The surface this nanobody covered on its target, a CopG family transcriptional regulator from Chloroflexota, was a mostly helical face with an adjoining loop, where aromatic side chains lay among acidic ones. All structures here, and every gain, loss or tie in binding, were computed rather than measured.

Target sequence: MIHRNDITAKIYERLSGQINDATLAAWAFDHFYAIEQAEEEVEANAQELVADALDELMFADEKPFALDDADLRRLIARLQQP

Starting nanobody: QVQLQESGGGLVQAGGSLRLTCALSERTSNIYPLGWFRQPPGKEREFVASLRVRGGSTHYTDSVKGRFTISRDNAENTLYLQMNSLKTEDTAVYYCAAYAREPGLPPASLSYWGQGTQVTVSS

A model of the two together, with the target as the first chain:
Amino acid sequence: MIHRNDITAKIYERLSGQINDATLAAWAFDHFYAIEQAEEEVEANAQELVADALDELMFADEKPFALDDADLRRLIARLQQP
Amino acid sequence: QVQLQESGGGLVQAGGSLRLTCALSERTSNIYPLGWFRQPPGKEREFVASLRVRGGSTHYTDSVKGRFTISRDNAENTLYLQMNSLKTEDTAVYYCAAYAREPGLPPASLSYWGQGTQVTVSS
């Protein structure tokens, strides 16, 4: 099961330099793929929010989908809203 | 095993419109971001437009903004490029593409390409 906090934690790893853009993108793709194959469940009442976040991240290491640090911080803020 | 096939190209006068279609295999539009690229005569392939899997987020190169619209129909597994107000500079072979990764493998990005469709804009 994937939660919003799993995504925000992974983004913080990227922002702190623990992982690079390509690693974040690949991680997001693997979860997006698992959810689309009905192989992984999502946090209750967060299905669209999680899927949308993963879609934004899963190719964010590549133009035209690249995200900068400000984009990543905006995504964290979206995931943390009640 | 992702296959893409473009159609809808042809000869059109400047100011005219054309709609390109890309038939996708295996529900590609549900998993991969999609895009249109073009190769003008004697030039390298260049980005035209892209579409994320969810949320309707689109990106366009500056020269086509306001004139071209990328869209998809998930039920028909089809990507579209609506091209309006065509200019002679839009003459190119147009390609549809999918941005792809292999699940569980090291970070890598793969692209799948169609064979292309010729668009010729006459003055």

At the outset, CDR1 lay against the target's Phe29, Tyr33, Met58, Phe59 and Phe65. CDR2 reached its acidic stretch from Glu48 to Glu56, while CDR3 extended from the helix bearing Phe29 to the loop bearing Pro64 and Phe65. Each step began from the working design, meaning the best one so far.

## Step 1: Tyr99 to Ile

The model predicted impaired binding for Tyr99 to Ile, in CDR3. Tyrosine had rested against the target's Phe59, Pro64 and Phe65, whereas isoleucine reached only the two phenylalanines. The binder's Arg52 also lost its hydrogen bonds to the target backbone, so the cost may have spread beyond the missing ring.

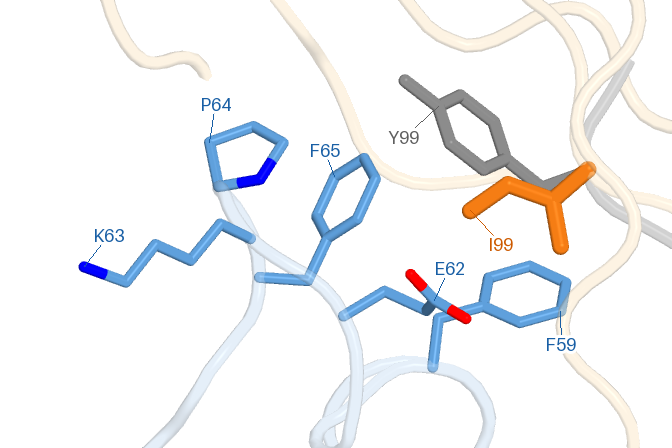
Tyr99 to Ile, with the old side chain gray, the new one orange, and target residues including Phe59, Pro64 and Phe65 blue. Only one of the repeated predictions is pictured each time, with dashes for its possible hydrogen bonds; the text goes by what most predictions agree on, which may be fewer bonds.

## Step 2: Tyr99 to Trp

Relative to the working design, Tyr99 to Trp made a better predicted binder and was carried forward. The indole kept tyrosine's partners and added the target's Glu62, suggesting that a broader aromatic face covered this loop more fully.

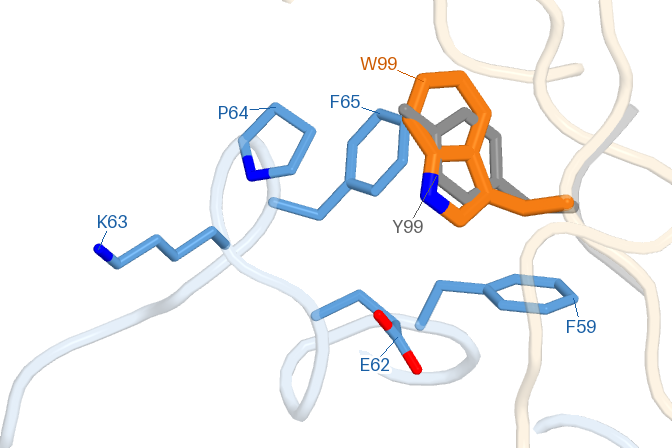
Tyr99 to Trp beside the target's Phe59, Glu62, Pro64 and Phe65.

## Step 3: Arg101 to Ile

With Arg101 to Ile, in CDR3, the modelled interaction lost much of its strength. Arginine had lain along the target's Ala25, Ala26, Phe29 and Phe59, hydrogen-bonded to the Met58 backbone and paired with Asp61. Isoleucine can make neither polar interaction, a plausible cause, although the variant could not be placed reliably.

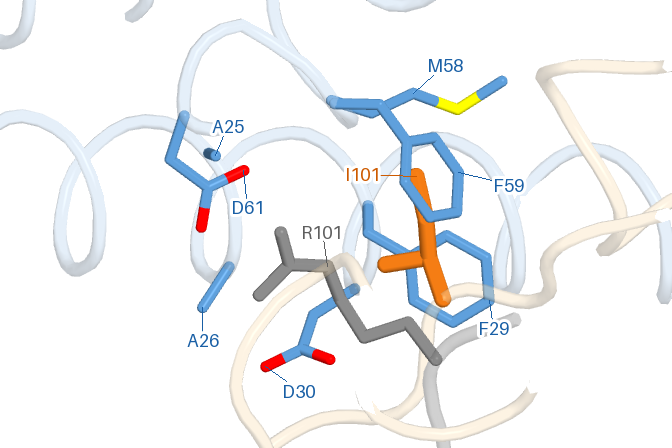
Arg101 to Ile, laid onto the earlier pose, near the target's Phe29, Met58, Phe59 and Asp61.

## Step 4: Pro33 to Ile

For predicted binding, Pro33 to Ile in CDR1 was beneficial, and it was kept. Both side chains touched the target's Phe59 and Phe65, but the pose shifted, bringing the binder's Tyr32 onto the target's Phe32, Met58 and Phe59. That new packing apparently outweighed contacts given up by the binder's Ile31, Ser50 and Arg52.

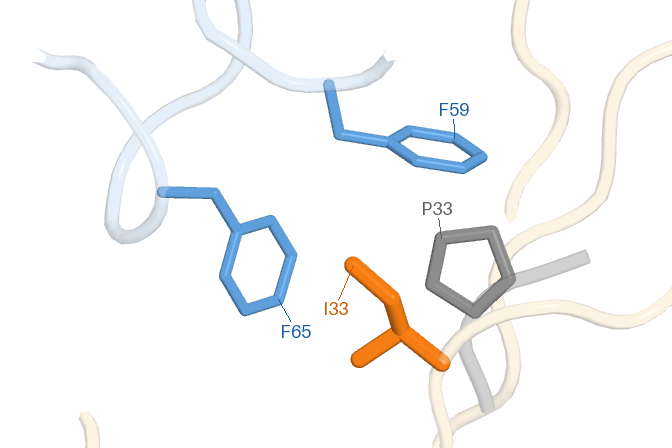
Pro33 to Ile against the target's Phe59 and Phe65.

## Step 5: Arg52 to Asn, Ser109 to Asn

After Arg52 to Asn in CDR2 and Ser109 to Asn in CDR3, computed binding was far worse than the working design's. Asn52 still hydrogen-bonded to the target's Asp55, and Asn109 added a bond to its Asp61. However, the binder's Arg54 lost its salt bridges to the target's Glu48 and Asp52. That may explain the drop, though neither substitution could be blamed alone.

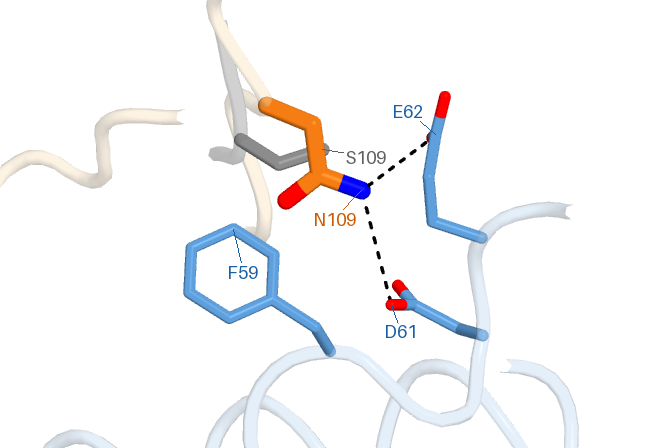
Ser109 to Asn beside the target's Phe59, Asp61 and Glu62.

## Step 6: Ile33 to Leu

Changing Ile33 to Leu decreased the nanobody's predicted affinity. Leucine met the same target residues, Phe59 and Phe65, and the binder even gained packing elsewhere, so the contacts did not explain the loss. Perhaps isoleucine's branching near the backbone suited the loop better.

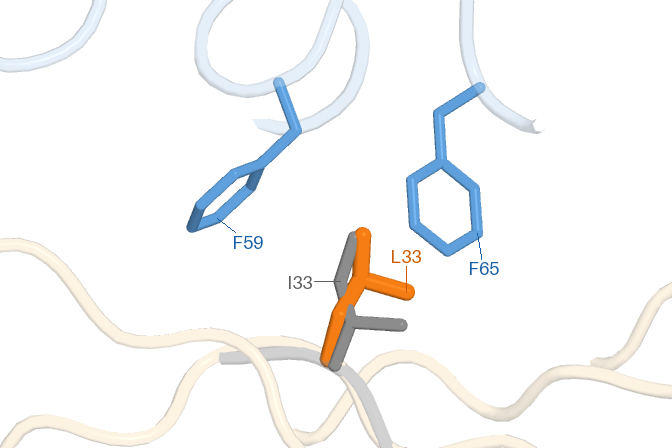
Ile33 to Leu against the target's Phe59 and Phe65.

## Step 7: Tyr32 to Val

For Tyr32 to Val, in CDR1, the model returned severely impaired binding. Valine held on to the target's Met58 and Phe59 but fell short of its Phe29 and Phe32. The tyrosine ring probably mattered because it bridged these two parts of the hydrophobic surface.

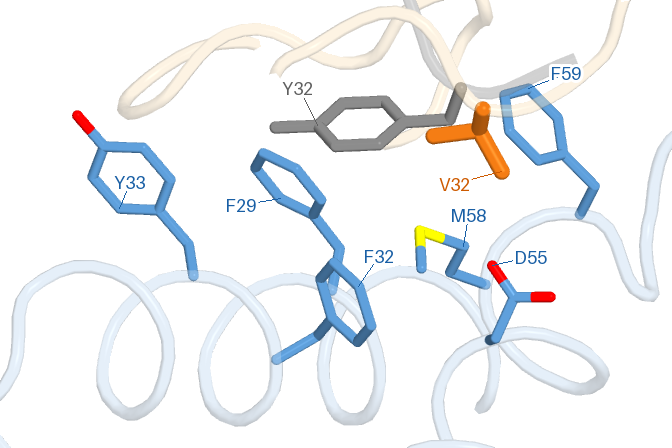
Tyr32 to Val among the target's Phe29, Phe32, Met58 and Phe59.

## Step 8: Arg52 to Asn, Ala100 to Met

Compared with the working design, Arg52 to Asn with Ala100 to Met made a poorer predicted binder. Position 100, in CDR3, only grazed the target's Phe59 with either side chain, and Asn52 again bonded to its Asp55. The binder's Arg54 exchanged the target's Glu48 for Glu36, and framework Phe47 left the target's Pro64. Disturbance of CDR2 seemed the likelier cause, but the two effects were not separated.

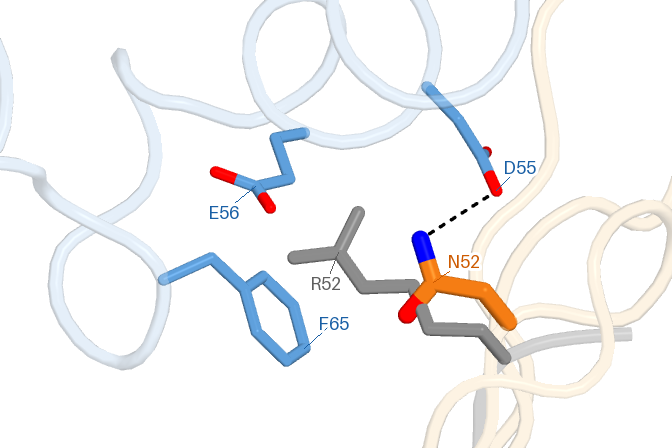
Arg52 to Asn near the target's Asp55, Glu56 and Phe65.

## Step 9: Arg101 to Ile

When Arg101 to Ile was tried with Ile33 in place, the computed interaction weakened greatly. This time there was a pose to inspect: isoleucine touched the target's Phe29, Met58 and Phe59, but the backbone hydrogen bond and Asp61 salt bridge were gone. The binder's Tyr32 and Pro103 also came off Phe29. Hydrophobic contact alone appeared insufficient here.

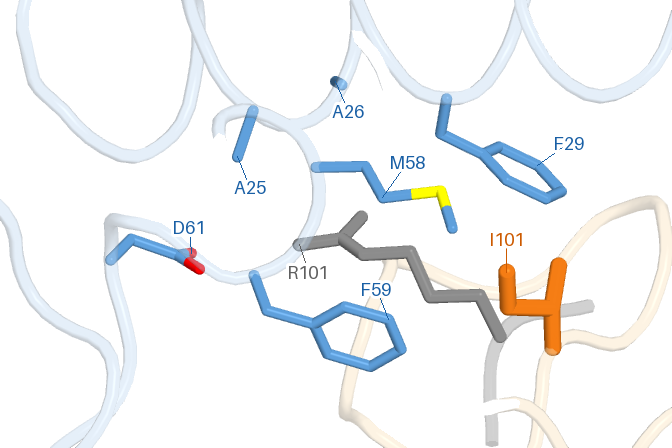
Arg101 to Ile beside the target's Phe29, Met58, Phe59 and Asp61.

## Step 10: Tyr32 to Ile

For modelled binding, Tyr32 to Ile was strongly detrimental. Like valine, isoleucine retained the target's Met58 and Phe59 while losing its Phe29 and Phe32. An extra carbon evidently could not replace the reach and flat face of a ring.

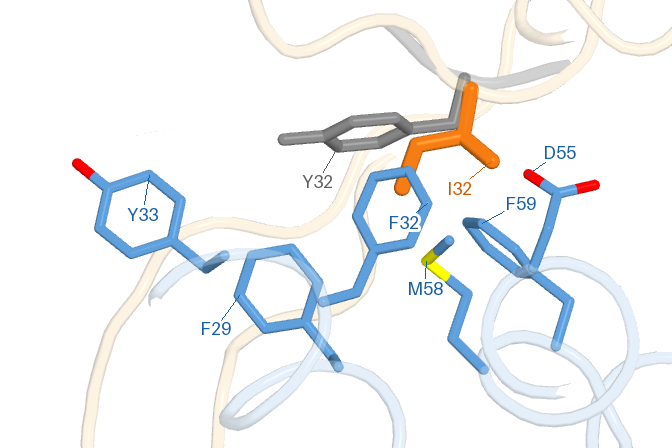
Tyr32 to Ile among the target's Phe29, Phe32, Met58 and Phe59.

## Step 11: Ala108 to Gln

Predicted binding after Ala108 to Gln, in CDR3, was about on par with the working design, which kept its alanine. Neither side chain made lasting contact with the target, consistent with the indifference. Elsewhere, packing on the target's Glu62 passed from the binder's Ser109 to Trp99.

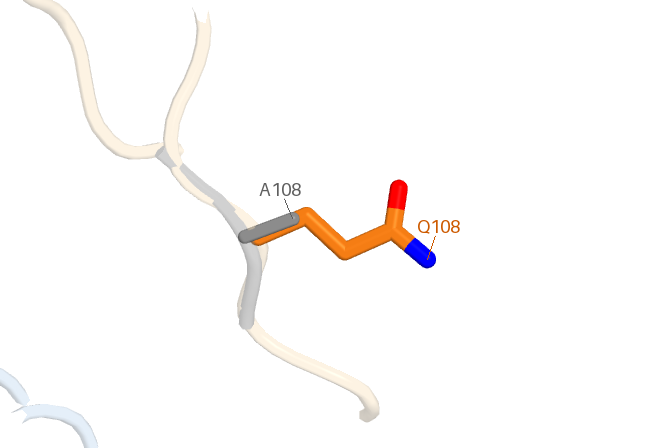
Ala108 to Gln, with no target residue close enough to draw.

## Step 12: Arg54 to Tyr, Arg101 to Leu

Together, Arg54 to Tyr in CDR2 and Arg101 to Leu sharply decreased the expected affinity. The arginines had formed salt bridges with the target's Glu48, Asp52 and Asp61, and without them no dependable pose emerged. Removing two positive charges from an acidic site was probably costly, although the share due to position 54 remained unknown.

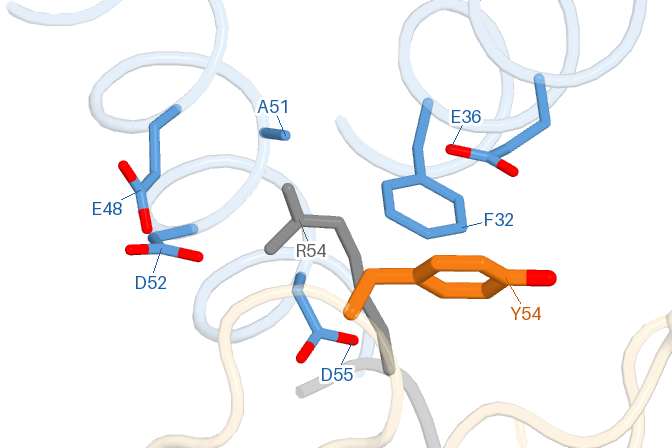
Arg54 to Tyr near the target's Phe32, Glu48, Ala51 and Asp52.

## Step 13: Arg52 to Ile

The prediction for Arg52 to Ile alone was greatly impaired binding. Arginine had hydrogen-bonded to the backbone of the target's Asp55, while the variant could not be positioned with confidence. An uncharged hydrocarbon side chain presumably offered little to this acidic stretch.

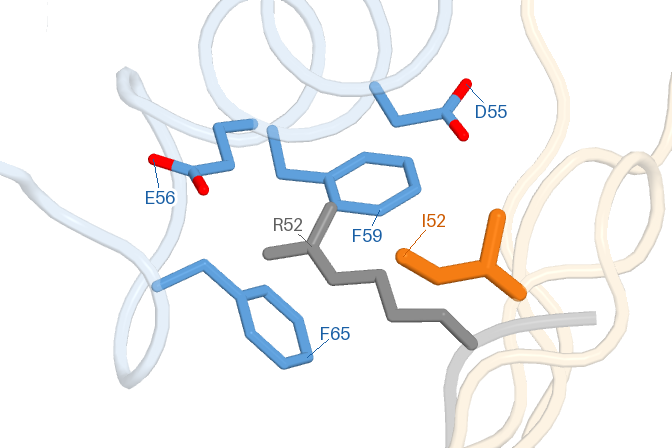
Arg52 to Ile near the target's Asp55, Glu56, Phe59 and Phe65.

## Step 14: Trp99 to Phe, Glu102 to Tyr

Against the working design, Trp99 to Phe with Glu102 to Tyr gave a better predicted binder, and both CDR3 substitutions were kept. Phe99 retained the target's Phe59 and Phe65 and picked up Glu62, which tryptophan had by then stopped touching. Position 102 merely brushed the target's Phe29 before and after.

The binder's Arg101 gained a salt bridge to Glu62 and its Pro107 reached Phe29, while its Ser109 lost contacts. A smaller ring may have let CDR3 settle differently, or removing a negative charge may have eased repulsion; neither substitution was tested alone.

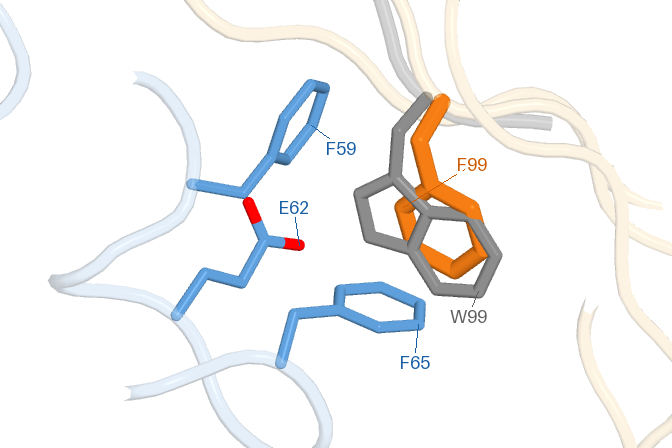
Trp99 to Phe against the target's Phe59, Glu62 and Phe65.

## Step 15: Phe99 to Leu

The Phe99 to Leu variant lost predicted strength against the new working design. Leucine kept the target's Phe59 and Phe65 but not Glu62, and the binder's Pro107 lifted off the target's Ala26 and Phe29. Taken with the earlier isoleucine, this suggested a preference for an aromatic ring at position 99.

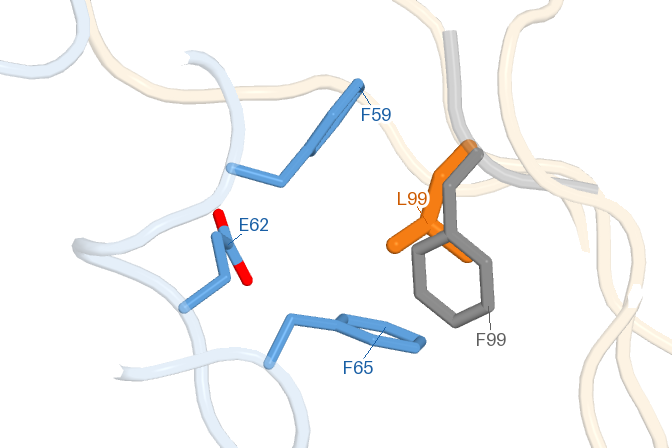
Phe99 to Leu against the target's Phe59, Glu62 and Phe65.

## Step 16: Arg52 to Ser, Pro103 to Lys

For computed binding, Arg52 to Ser with Pro103 to Lys was highly detrimental. Serine hydrogen-bonded to the target's Asp55 but lacked the salt bridge that arginine now made there. In CDR3, lysine paired with the target's Asp30 and stayed on its Tyr33, but gave up proline's contact with Phe29. Either loss might have outweighed the new charge pair.

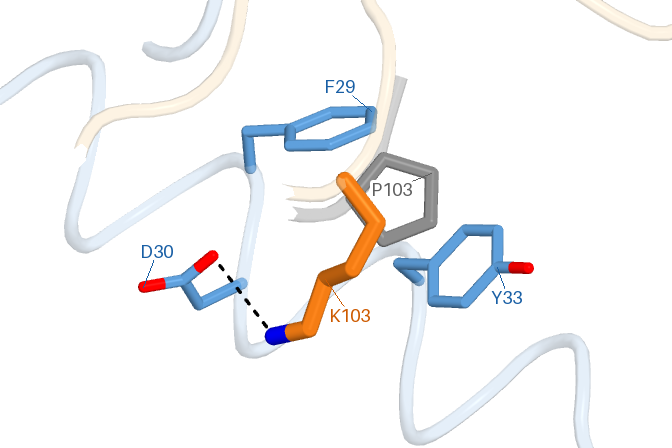
Pro103 to Lys beside the target's Phe29, Asp30 and Tyr33.

## Step 17: Tyr32 to Arg, Ile33 to Gly

Modelled binding after Tyr32 to Arg and Ile33 to Gly was far worse than the working design's. Arginine gained a salt bridge to the target's Asp55 but lost Phe29, and glycine scarcely reached its Phe59 and Phe65. Thinner hydrophobic packing and a more flexible CDR1 could both have contributed.

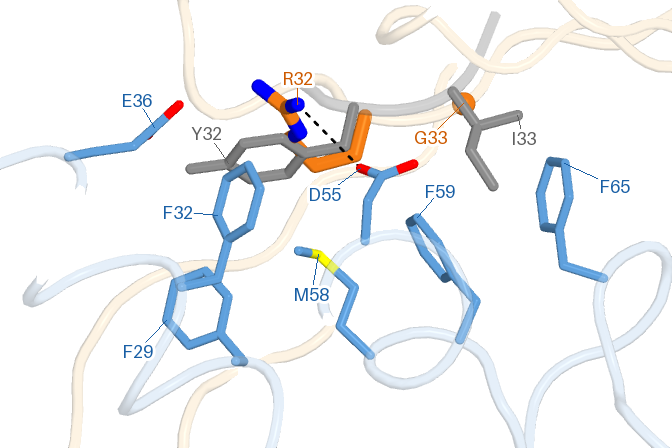
Tyr32 to Arg and Ile33 to Gly among the target's Phe29, Phe32, Asp55, Phe59 and Phe65.

## The resulting design

The best design carried Pro33 to Ile, Tyr99 to Phe and Glu102 to Tyr. It was predicted to bind far better than the starting nanobody, through a confidently modelled interface.

Final nanobody: QVQLQESGGGLVQAGGSLRLTCALSERTSNIYILGWFRQPPGKEREFVASLRVRGGSTHYTDSVKGRFTISRDNAENTLYLQMNSLKTEDTAVYYCAAFARYPGLPPASLSYWGQGTQVTVSS

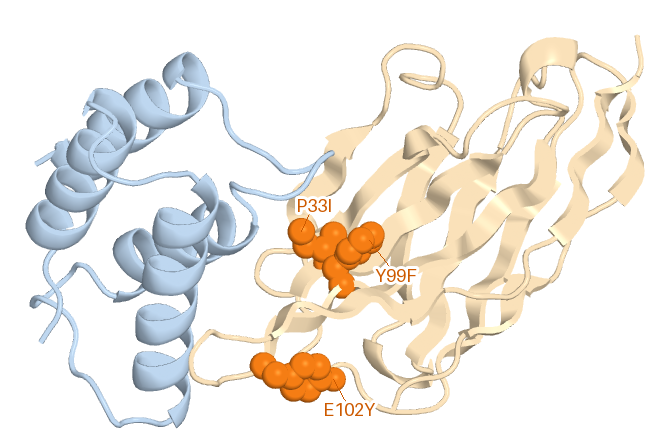
The whole final complex, with the target pale blue, the binder pale orange, and side chains that differ from the start as orange spheres.

## What this target wanted

The predictions favored a binder that covered the target's phenylalanines and met its acidic residues with arginines. In CDR1, that meant tyrosine at 32, spanning the target's Phe29, Phe32, Met58 and Phe59, and isoleucine at 33 in preference to proline or leucine. Position 99 did best with an aromatic ring against the target's Phe59 and Phe65, ultimately phenylalanine accompanied by tyrosine at 102.

Arginine was favored at 52, facing the target's Asp55, and at 101, where it combined packing, a backbone hydrogen bond and a salt bridge to the acidic loop. The binder's Arg54, paired with the target's Glu48 and Asp52, and its Pro103, on the target's Phe29 and Tyr33, also looked worth keeping, though neither was changed alone.

The predictions argued against aliphatic side chains at 32 or 99 and against neutral replacements for these arginines. They also gave no support to trading established packing for a new salt bridge.